# Side-chain changes in a minibinder against an RsbRD N-terminal domain

The target was the bacterial RsbT co-antagonist protein RsbRD N-terminal domain-containing protein.

Target sequence: MVSQRLIDLVERSGEELTNRLVKDLLAREETRHLRELRHNRLYAQVYDVYNMLNSWLNSAMTKGKIVEHYVEMGREKYNEGIPLSEVIMTLMLIKRHLWLFAIEKKVFEPERNVENVLELNNRVVFFFDRIIWCVSVGYEGEQKEDTYRA

Starting minibinder: SSEVKDEIEDKKQDYNDEVADILVKYLMKFAKLDDESDDDDDEEVQEKRRELLEELDEELDEALDEFMEEVYEILERDKQ

Predicted structure:
Amino acid sequence: MVSQRLIDLVERSGEELTNRLVKDLLAREETRHLRELRHNRLYAQVYDVYNMLNSWLNSAMTKGKIVEHYVEMGREKYNEGIPLSEVIMTLMLIKRHLWLFAIEKKVFEPERNVENVLELNNRVVFFFDRIIWCVSVGYEGEQKEDTYRA
Amino acid sequence: SSEVKDEIEDKKQDYNDEVADILVKYLMKFAKLDDESDDDDDEEVQEKRRELLEELDEELDEALDEFMEEVYEILERDKQ
């Protein structure tokens, strides 16, 4: 099944995916504020997204746990001084790198039914849409509280 | 505030639809390449795959740039 091939790929190759993504982020002007983070912290955060996606695709992750985790991430990114646009771009790039890597590793080529690939894409999209919304909520919430304290 | 996350959500839907179309297009191109080749180790096949991956990467980059332009505009309005 194509979903199991993607799950297995991410499980085997999480370090490679993370290394490629972090290298891309550190090279881009659009995500330049991420250069202020310690490398091991940026690495761990990217790696965690790939792991949580895998857990969600395996039905080992609940929507409530995703919301709680990524709302807190949003608060953290505000306090670290990372622009929300860079947080959003990072999450979009994580998804893009996943697709490019999966195509490179021929995950989808045994699949002759395009609808199965589109269904898998919808599941991946749902995860990323949810976490982008959650980080935005946490970020804006922290921003508003900071304004009131000042 | 709540409007920012909702406005971003609307633009994400447009991006997701475009990316789904791009993915279908390139999966069909990769399937055709597989049908034309008996040997994955062929250097010509490897070259064609690299070219398709570069084309895919470029199309995904354009789609992301369009989405991020909308994000920048939304966030700029919110600063007012």
């Amino acid at each position: 099944m194509v979903s199991q091939r993607l799950i297995d790929l991410v499980e085997r190759s999480g370090e490679e995916l993370t290394n490629r993504l972090v290298k891309d982020l550190l090279a881009r002007e659009e995500t330049r504020h991420l250069r202020e983070l310690r490398h091991n912290r940026l690495y761990a955060q990217v790696y965690d997204v790939y792991n949580m996606l895998n857990s969600w695709l395996n039905s080992a992750m609940t929507k409530g746990k995703i919301v709680e985790h990524y709302v807190e991430m949003g608060r953290e990114k505000y306090n670290e001084g990372i622009p929300l646009s860079e947080v959003i771009m990072t999450l979009m790039l994580i998804k893009r790198h996943l697709w490019l890597f999966a195509i490179e590793k021929k995950v989808f080529e045994p699949e002759r039914n395009v609808e199965n690939v589109l269904e898998l894409n919808n599941r991946v999209v749902f995860f990323f849409d949810r976490i982008i919304w959650c980080v935005s909520v946490g970020y804006e919430g922290e921003q508003k509280e900071d304004t009131y304290r000042a | 505030s709540s409007e920012v996350k909702d406005e971003i959500e609307d633009k994400k839907q447009d991006y997701n639809d475009e990316v789904a179309d791009i993915l279908v297009k390139y999966l069909m191109k990769f399937a055709k390449l597989d049908d034309e080749s008996d040997d994955d180790d062929d250097e010509e096949v490897q070259e064609k795959r690299r070219e398709l991956l570069e084309e895919l990467d470029e199309e995904l980059d354009e789609a992301l740039d369009e989405f991020m332009e909308e994000v920048y505009e939304i966030l700029e309005r919110d600063k007012q």

All structures and binding outcomes described here came from computation, and none was measured.

## The face around target M92 and S85

The Y15L mutant, altered in the binder's first helix, ranked worse than the starting design. Leucine still lay against target M92, as tyrosine had, but binder N16 lost its hydrogen bond to target K95. The larger ring may have helped to hold this polar neighbour in position.

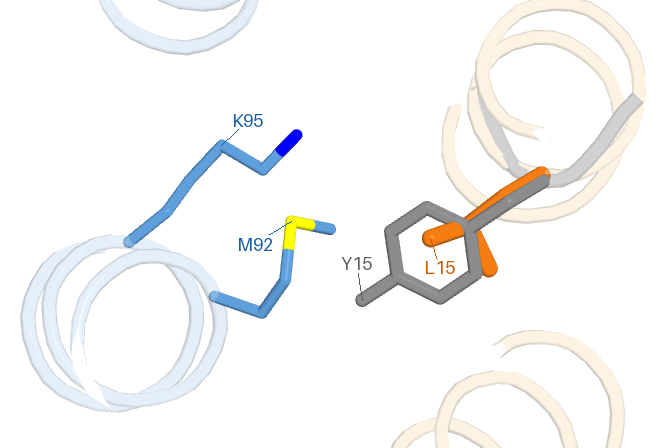
Y15L beside target M92 and K95, with the old side chain gray, the new one orange and target residues blue. In every panel, a dashed line is a polar contact in that particular model; some don't hold up in repeat predictions, and the text doesn't count them.

E54D, in the second helix, left computed binding about the same, and the starting design remained the best so far. Neither acid made a lasting contact with the target, so shortening the side chain probably had little to disturb.

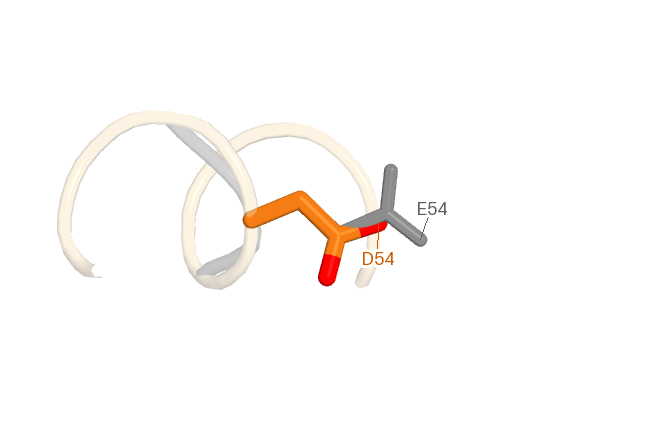
E54D, with no target residue near enough to be drawn.

Together, Y15F, L23F and M68R were predicted to impair binding severely. The original residues had rested against target M92, W99 and the S85/M89 pair, respectively, but the mutant could not be placed on the target with confidence. Extra bulk at position 23 or a charge beside target M89 could have been responsible, although no single mutation could be blamed.

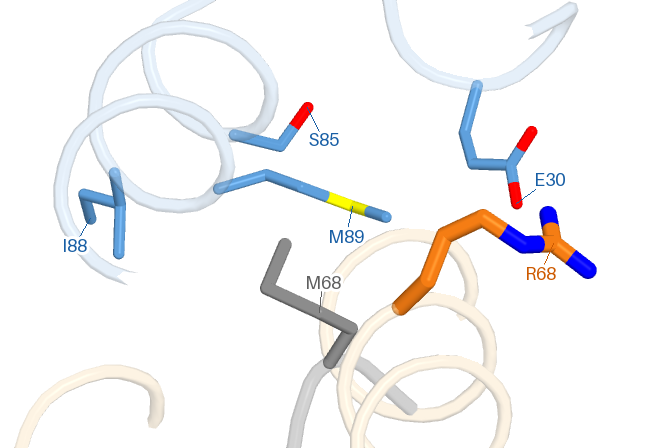
M68R with target E30, S85, I88 and M89.

With F67A, computed binding went down sharply. The phenylalanine in the second helix had covered target I88 and M92, whereas alanine only grazed M92. Binder M68 also lost touch with target S85, and binder K12 with target D129. New contacts from binder K5 to target S136 and E140 apparently could not make up for uncovering a hydrophobic patch.

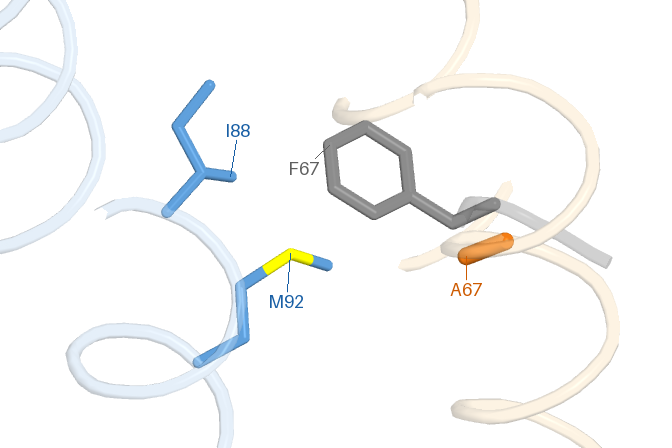
F67A with target I88 and M92.

Y72N, further along that helix, ranked about level with the starting design, which was retained. Tyrosine had leaned on target S85, and asparagine scarcely reached it. Covering a small polar residue was probably worth much less than covering the nonpolar pair beneath binder F67.

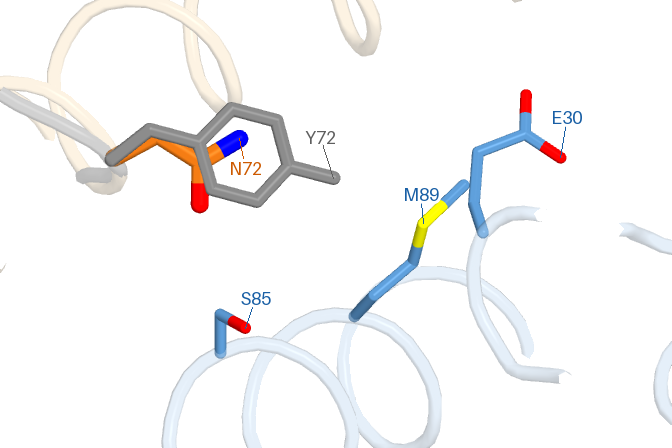
Y72N with target E30, S85 and M89.

## The surfaces around target F108 and R96

L27Y made no appreciable difference to predicted binding and was not kept. Leucine in the first helix had met target F108 and V117. Tyrosine preserved these contacts, reached target V114 and formed a hydrogen bond to the backbone of target E111. The contacts alone did not explain why this brought no gain.

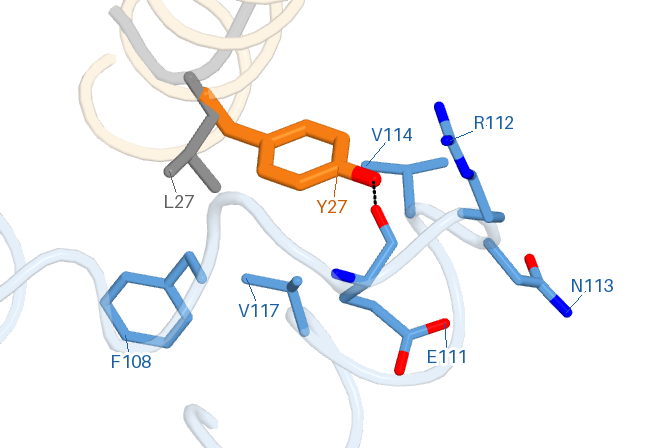
L27Y with target F108, E111, R112, N113, V114 and V117.

The mutant combining L60D, M68V and Y72D underperformed badly in silico. At position 60, aspartate formed a salt bridge with target R96 but gave up the leucine's contact with target L100. Binder V68 held only target M89, and binder D72 had no stable partner, so neither covered target S85. Binder D57 also lost its contact with target L100. Putting a charge beside that leucine was plausibly costly, but the three mutations were not tested separately.

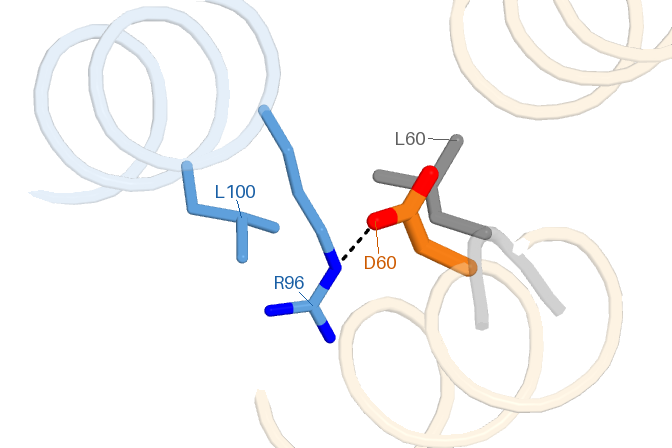
L60D with target R96 and L100.

Computed binding held roughly steady with L64V, and the mutation was set aside. In the middle of the second helix, valine kept the contact with target M92 and exchanged target L93 for R96. Nearby, binder M68 took over target I88 from binder F67, while binder L60 lost target L100. The surrounding residues seemed able to rearrange around a smaller nonpolar side chain.

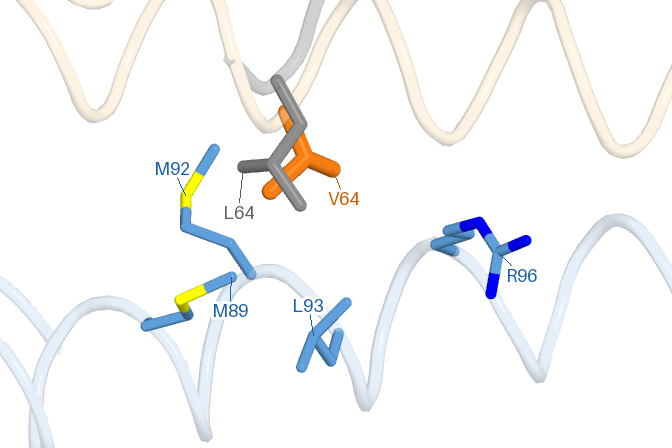
L64V with target M89, M92, L93 and R96.

L27W ranked about the same as the starting design, still the best so far. Tryptophan extended beyond the leucine's partners, target F108 and V117, to target E111, R112, N113 and V114, with hydrogen bonds to the backbone of F108 and E111. As with tyrosine, a broader footprint brought no advantage, suggesting that leucine already supplied what mattered here.

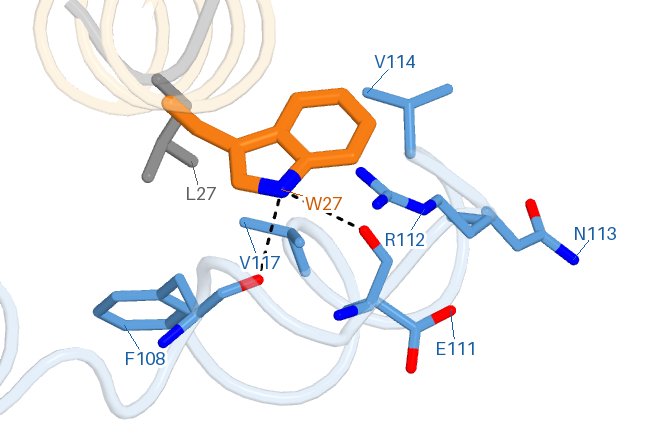
L27W with target F108, E111, R112, N113, V114 and V117.

## The polar sites at target D129 and E109

For N16M, in the first helix, computed binding went far down. Asparagine had formed hydrogen bonds to target K95 and D129 and rested against target V125. Methionine could offer no equivalent hydrogen bonds, but the mutant had no reliably modelled position on the target, so the cause remained uncertain.

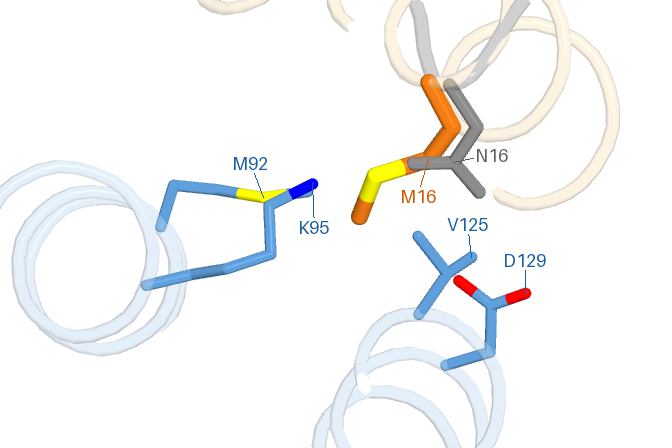
N16M with target M92, K95, V125 and D129.

R49M was predicted to impair binding. Arginine in the second helix had formed a salt bridge with target E109 and a hydrogen bond to the backbone of target I103, while lying along the like-charged target K106. Methionine merely brushed E109. Losing the polar anchors apparently outweighed any relief from charge repulsion.

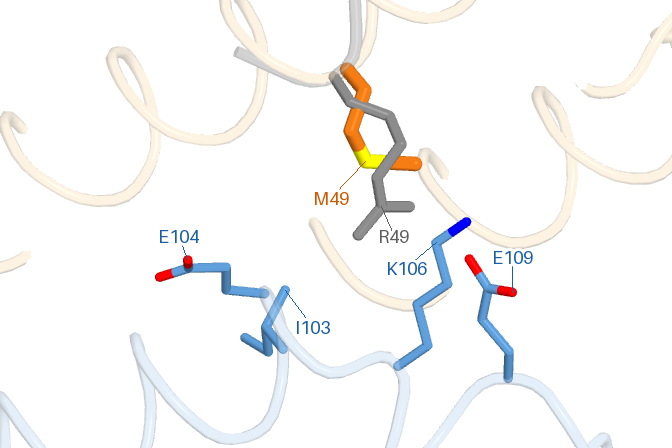
R49M with target I103, E104, K106 and E109.

R49L ranked far worse than the starting design. Leucine also lacked the arginine's polar interactions and made only glancing contact with target K106, and a new salt bridge from binder D34 to target R112 did not compensate. Both substitutions suggested that this site needed reach and a charged, hydrogen-bonding tip.

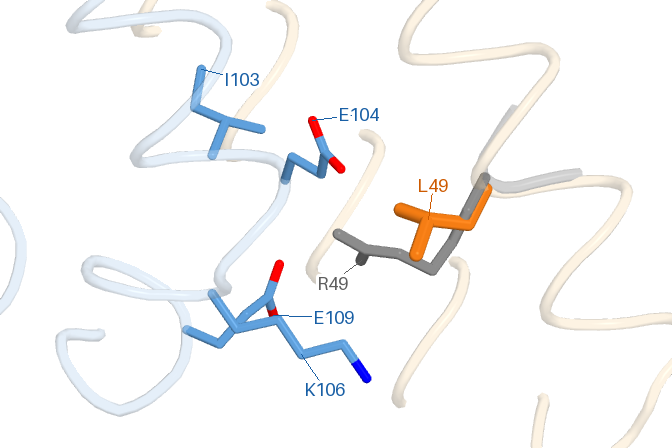
R49L with target I103, E104, K106 and E109.

## The two ends of the binder's first helix

K5R outperformed the starting design in silico and became the best design so far. Lysine had lain against target W133 and V137. Arginine kept both, added target S136 and formed a salt bridge with target E140, which also gained a hydrogen bond involving the backbone at binder S1. The longer side chain probably let it span the nonpolar surface and reach the acid beyond.

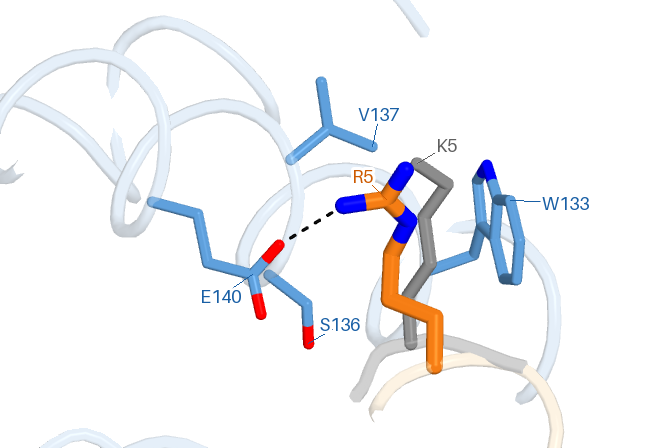
K5R with target W133, S136, V137 and E140.

Adding A31F to the K5R design made computed binding go up, and both mutations were carried forward. Alanine had hardly reached target R112, whereas phenylalanine settled against target F108, E109, R112 and V114, with a backbone hydrogen bond to R112. Binder D34 also gained a salt bridge with R112. Unlike the rings at position 27, this one replaced a very small residue and probably filled vacant space.

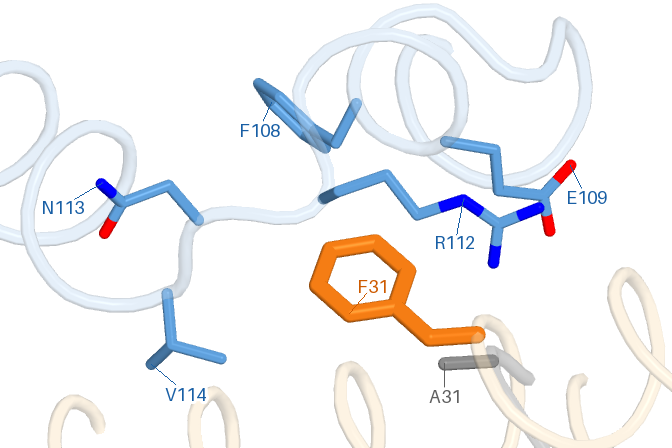
A31F with target F108, E109, R112, N113 and V114.

## The charged surroundings of target R96, D129 and R112

S1G, E43P and D61E together were predicted to improve binding, and all three joined the best design so far. Glycine at the binder's N-terminus preserved the backbone hydrogen bond to target E140, and position 43 had no regular target partner before or after. Glutamate at position 61 kept the salt bridge with target R96 and added another with target R28, although it approached the like-charged target E30. Elsewhere, binder D34 paired with target K106 and was no longer close enough to repel target E109. The longer acid offered a plausible explanation, but its contribution was not isolated.

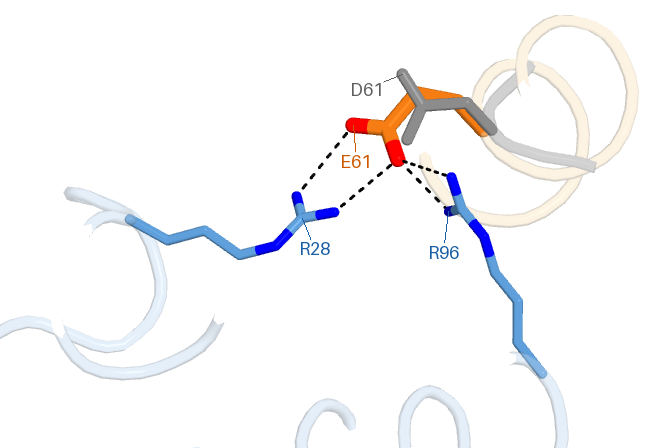
D61E with target R28 and R96.

N16F ranked about level with this design and was not adopted. Phenylalanine gave up the asparagine's hydrogen bonds but lay against target M92, K95, V125 and D129. Those bonds were therefore dispensable in this background, perhaps because the flat ring covered enough surface to replace them. Methionine had fared far worse, but in the starting design, so the two results were not directly comparable.

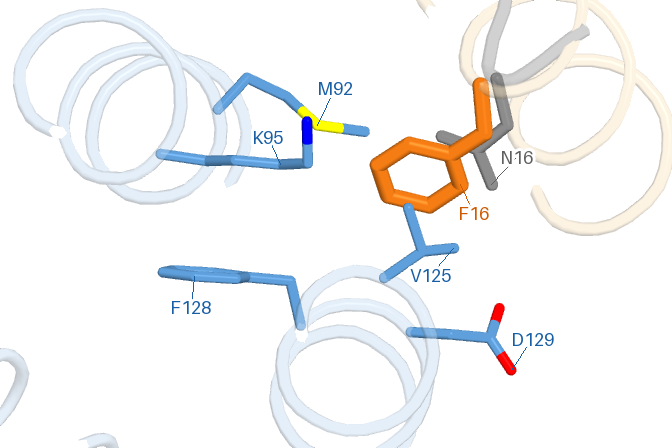
N16F with target M92, K95, V125, F128 and D129.

D34F left predicted binding essentially unchanged, and the aspartate stayed. Phenylalanine retained contact with target E109 and R112 while losing the salt bridges to target K106 and R112. Such ion pairs, if exposed to water, may have contributed no more than a ring lying on the same surface.

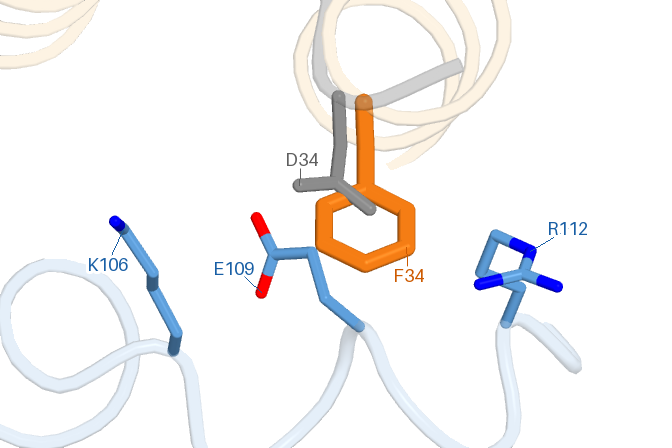
D34F with target K106, E109 and R112.

K12L neither outperformed nor underperformed the best design so far in silico. Leucine in the first helix touched target M92, D129 and I132, as lysine had, but could not form the salt bridge with D129. Binder E9 no longer sat close to that acid, which may have offset the loss. The nonpolar part of the side chain appeared sufficient.

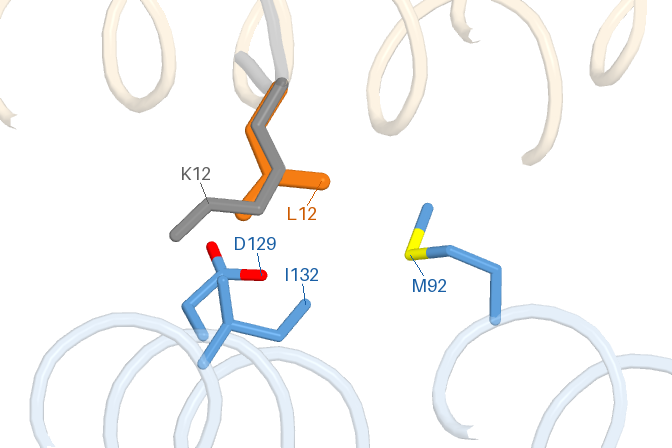
K12L with target M92, D129 and I132.

## What the target wants from a binder

The best design overall carried S1G, K5R, A31F, E43P and D61E. It ranked far better than the start, and its interface was predicted with confidence.

Final minibinder: GSEVRDEIEDKKQDYNDEVADILVKYLMKFFKLDDESDDDDDPEVQEKRRELLEELDEELEEALDEFMEEVYEILERDKQ

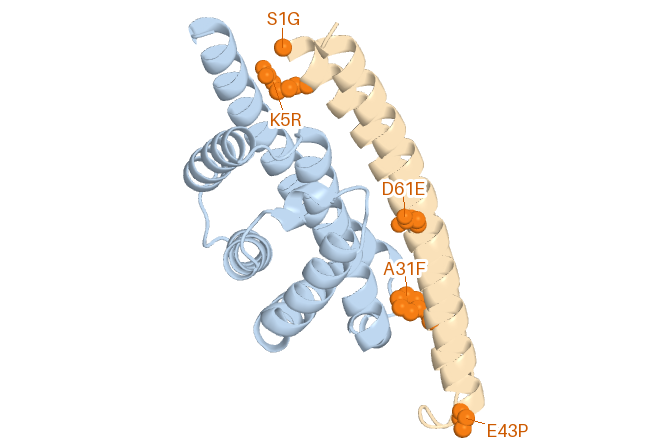
The final complex, with the target pale blue, the binder pale orange and side chains that differ from the start shown as orange spheres.

The predictions favored large side chains over the target's hydrophobic face: binder F67 on target I88 and M92, and tyrosine rather than leucine at binder position 15. Phenylalanine was also preferred to alanine at position 31, beside target F108 and V114. At the edges, they favored arginine at binder positions 5 and 49, reaching target E140 and E109, respectively. Glutamate at position 61, between target R28 and R96, and leucine at position 60, on target L100, were supported only by combined mutants.

Binder positions 12, 27, 34, 54, 64 and 72 tolerated the substitutions tried without gaining from them, and position 16 suited asparagine or, in the later design, phenylalanine. The predictions argued against shrinking binder residues 15 or 67, replacing R49 with a nonpolar residue, or placing methionine at position 16. Less certainly, they disfavored new charges at binder positions 60 and 68, over the target's nonpolar surface.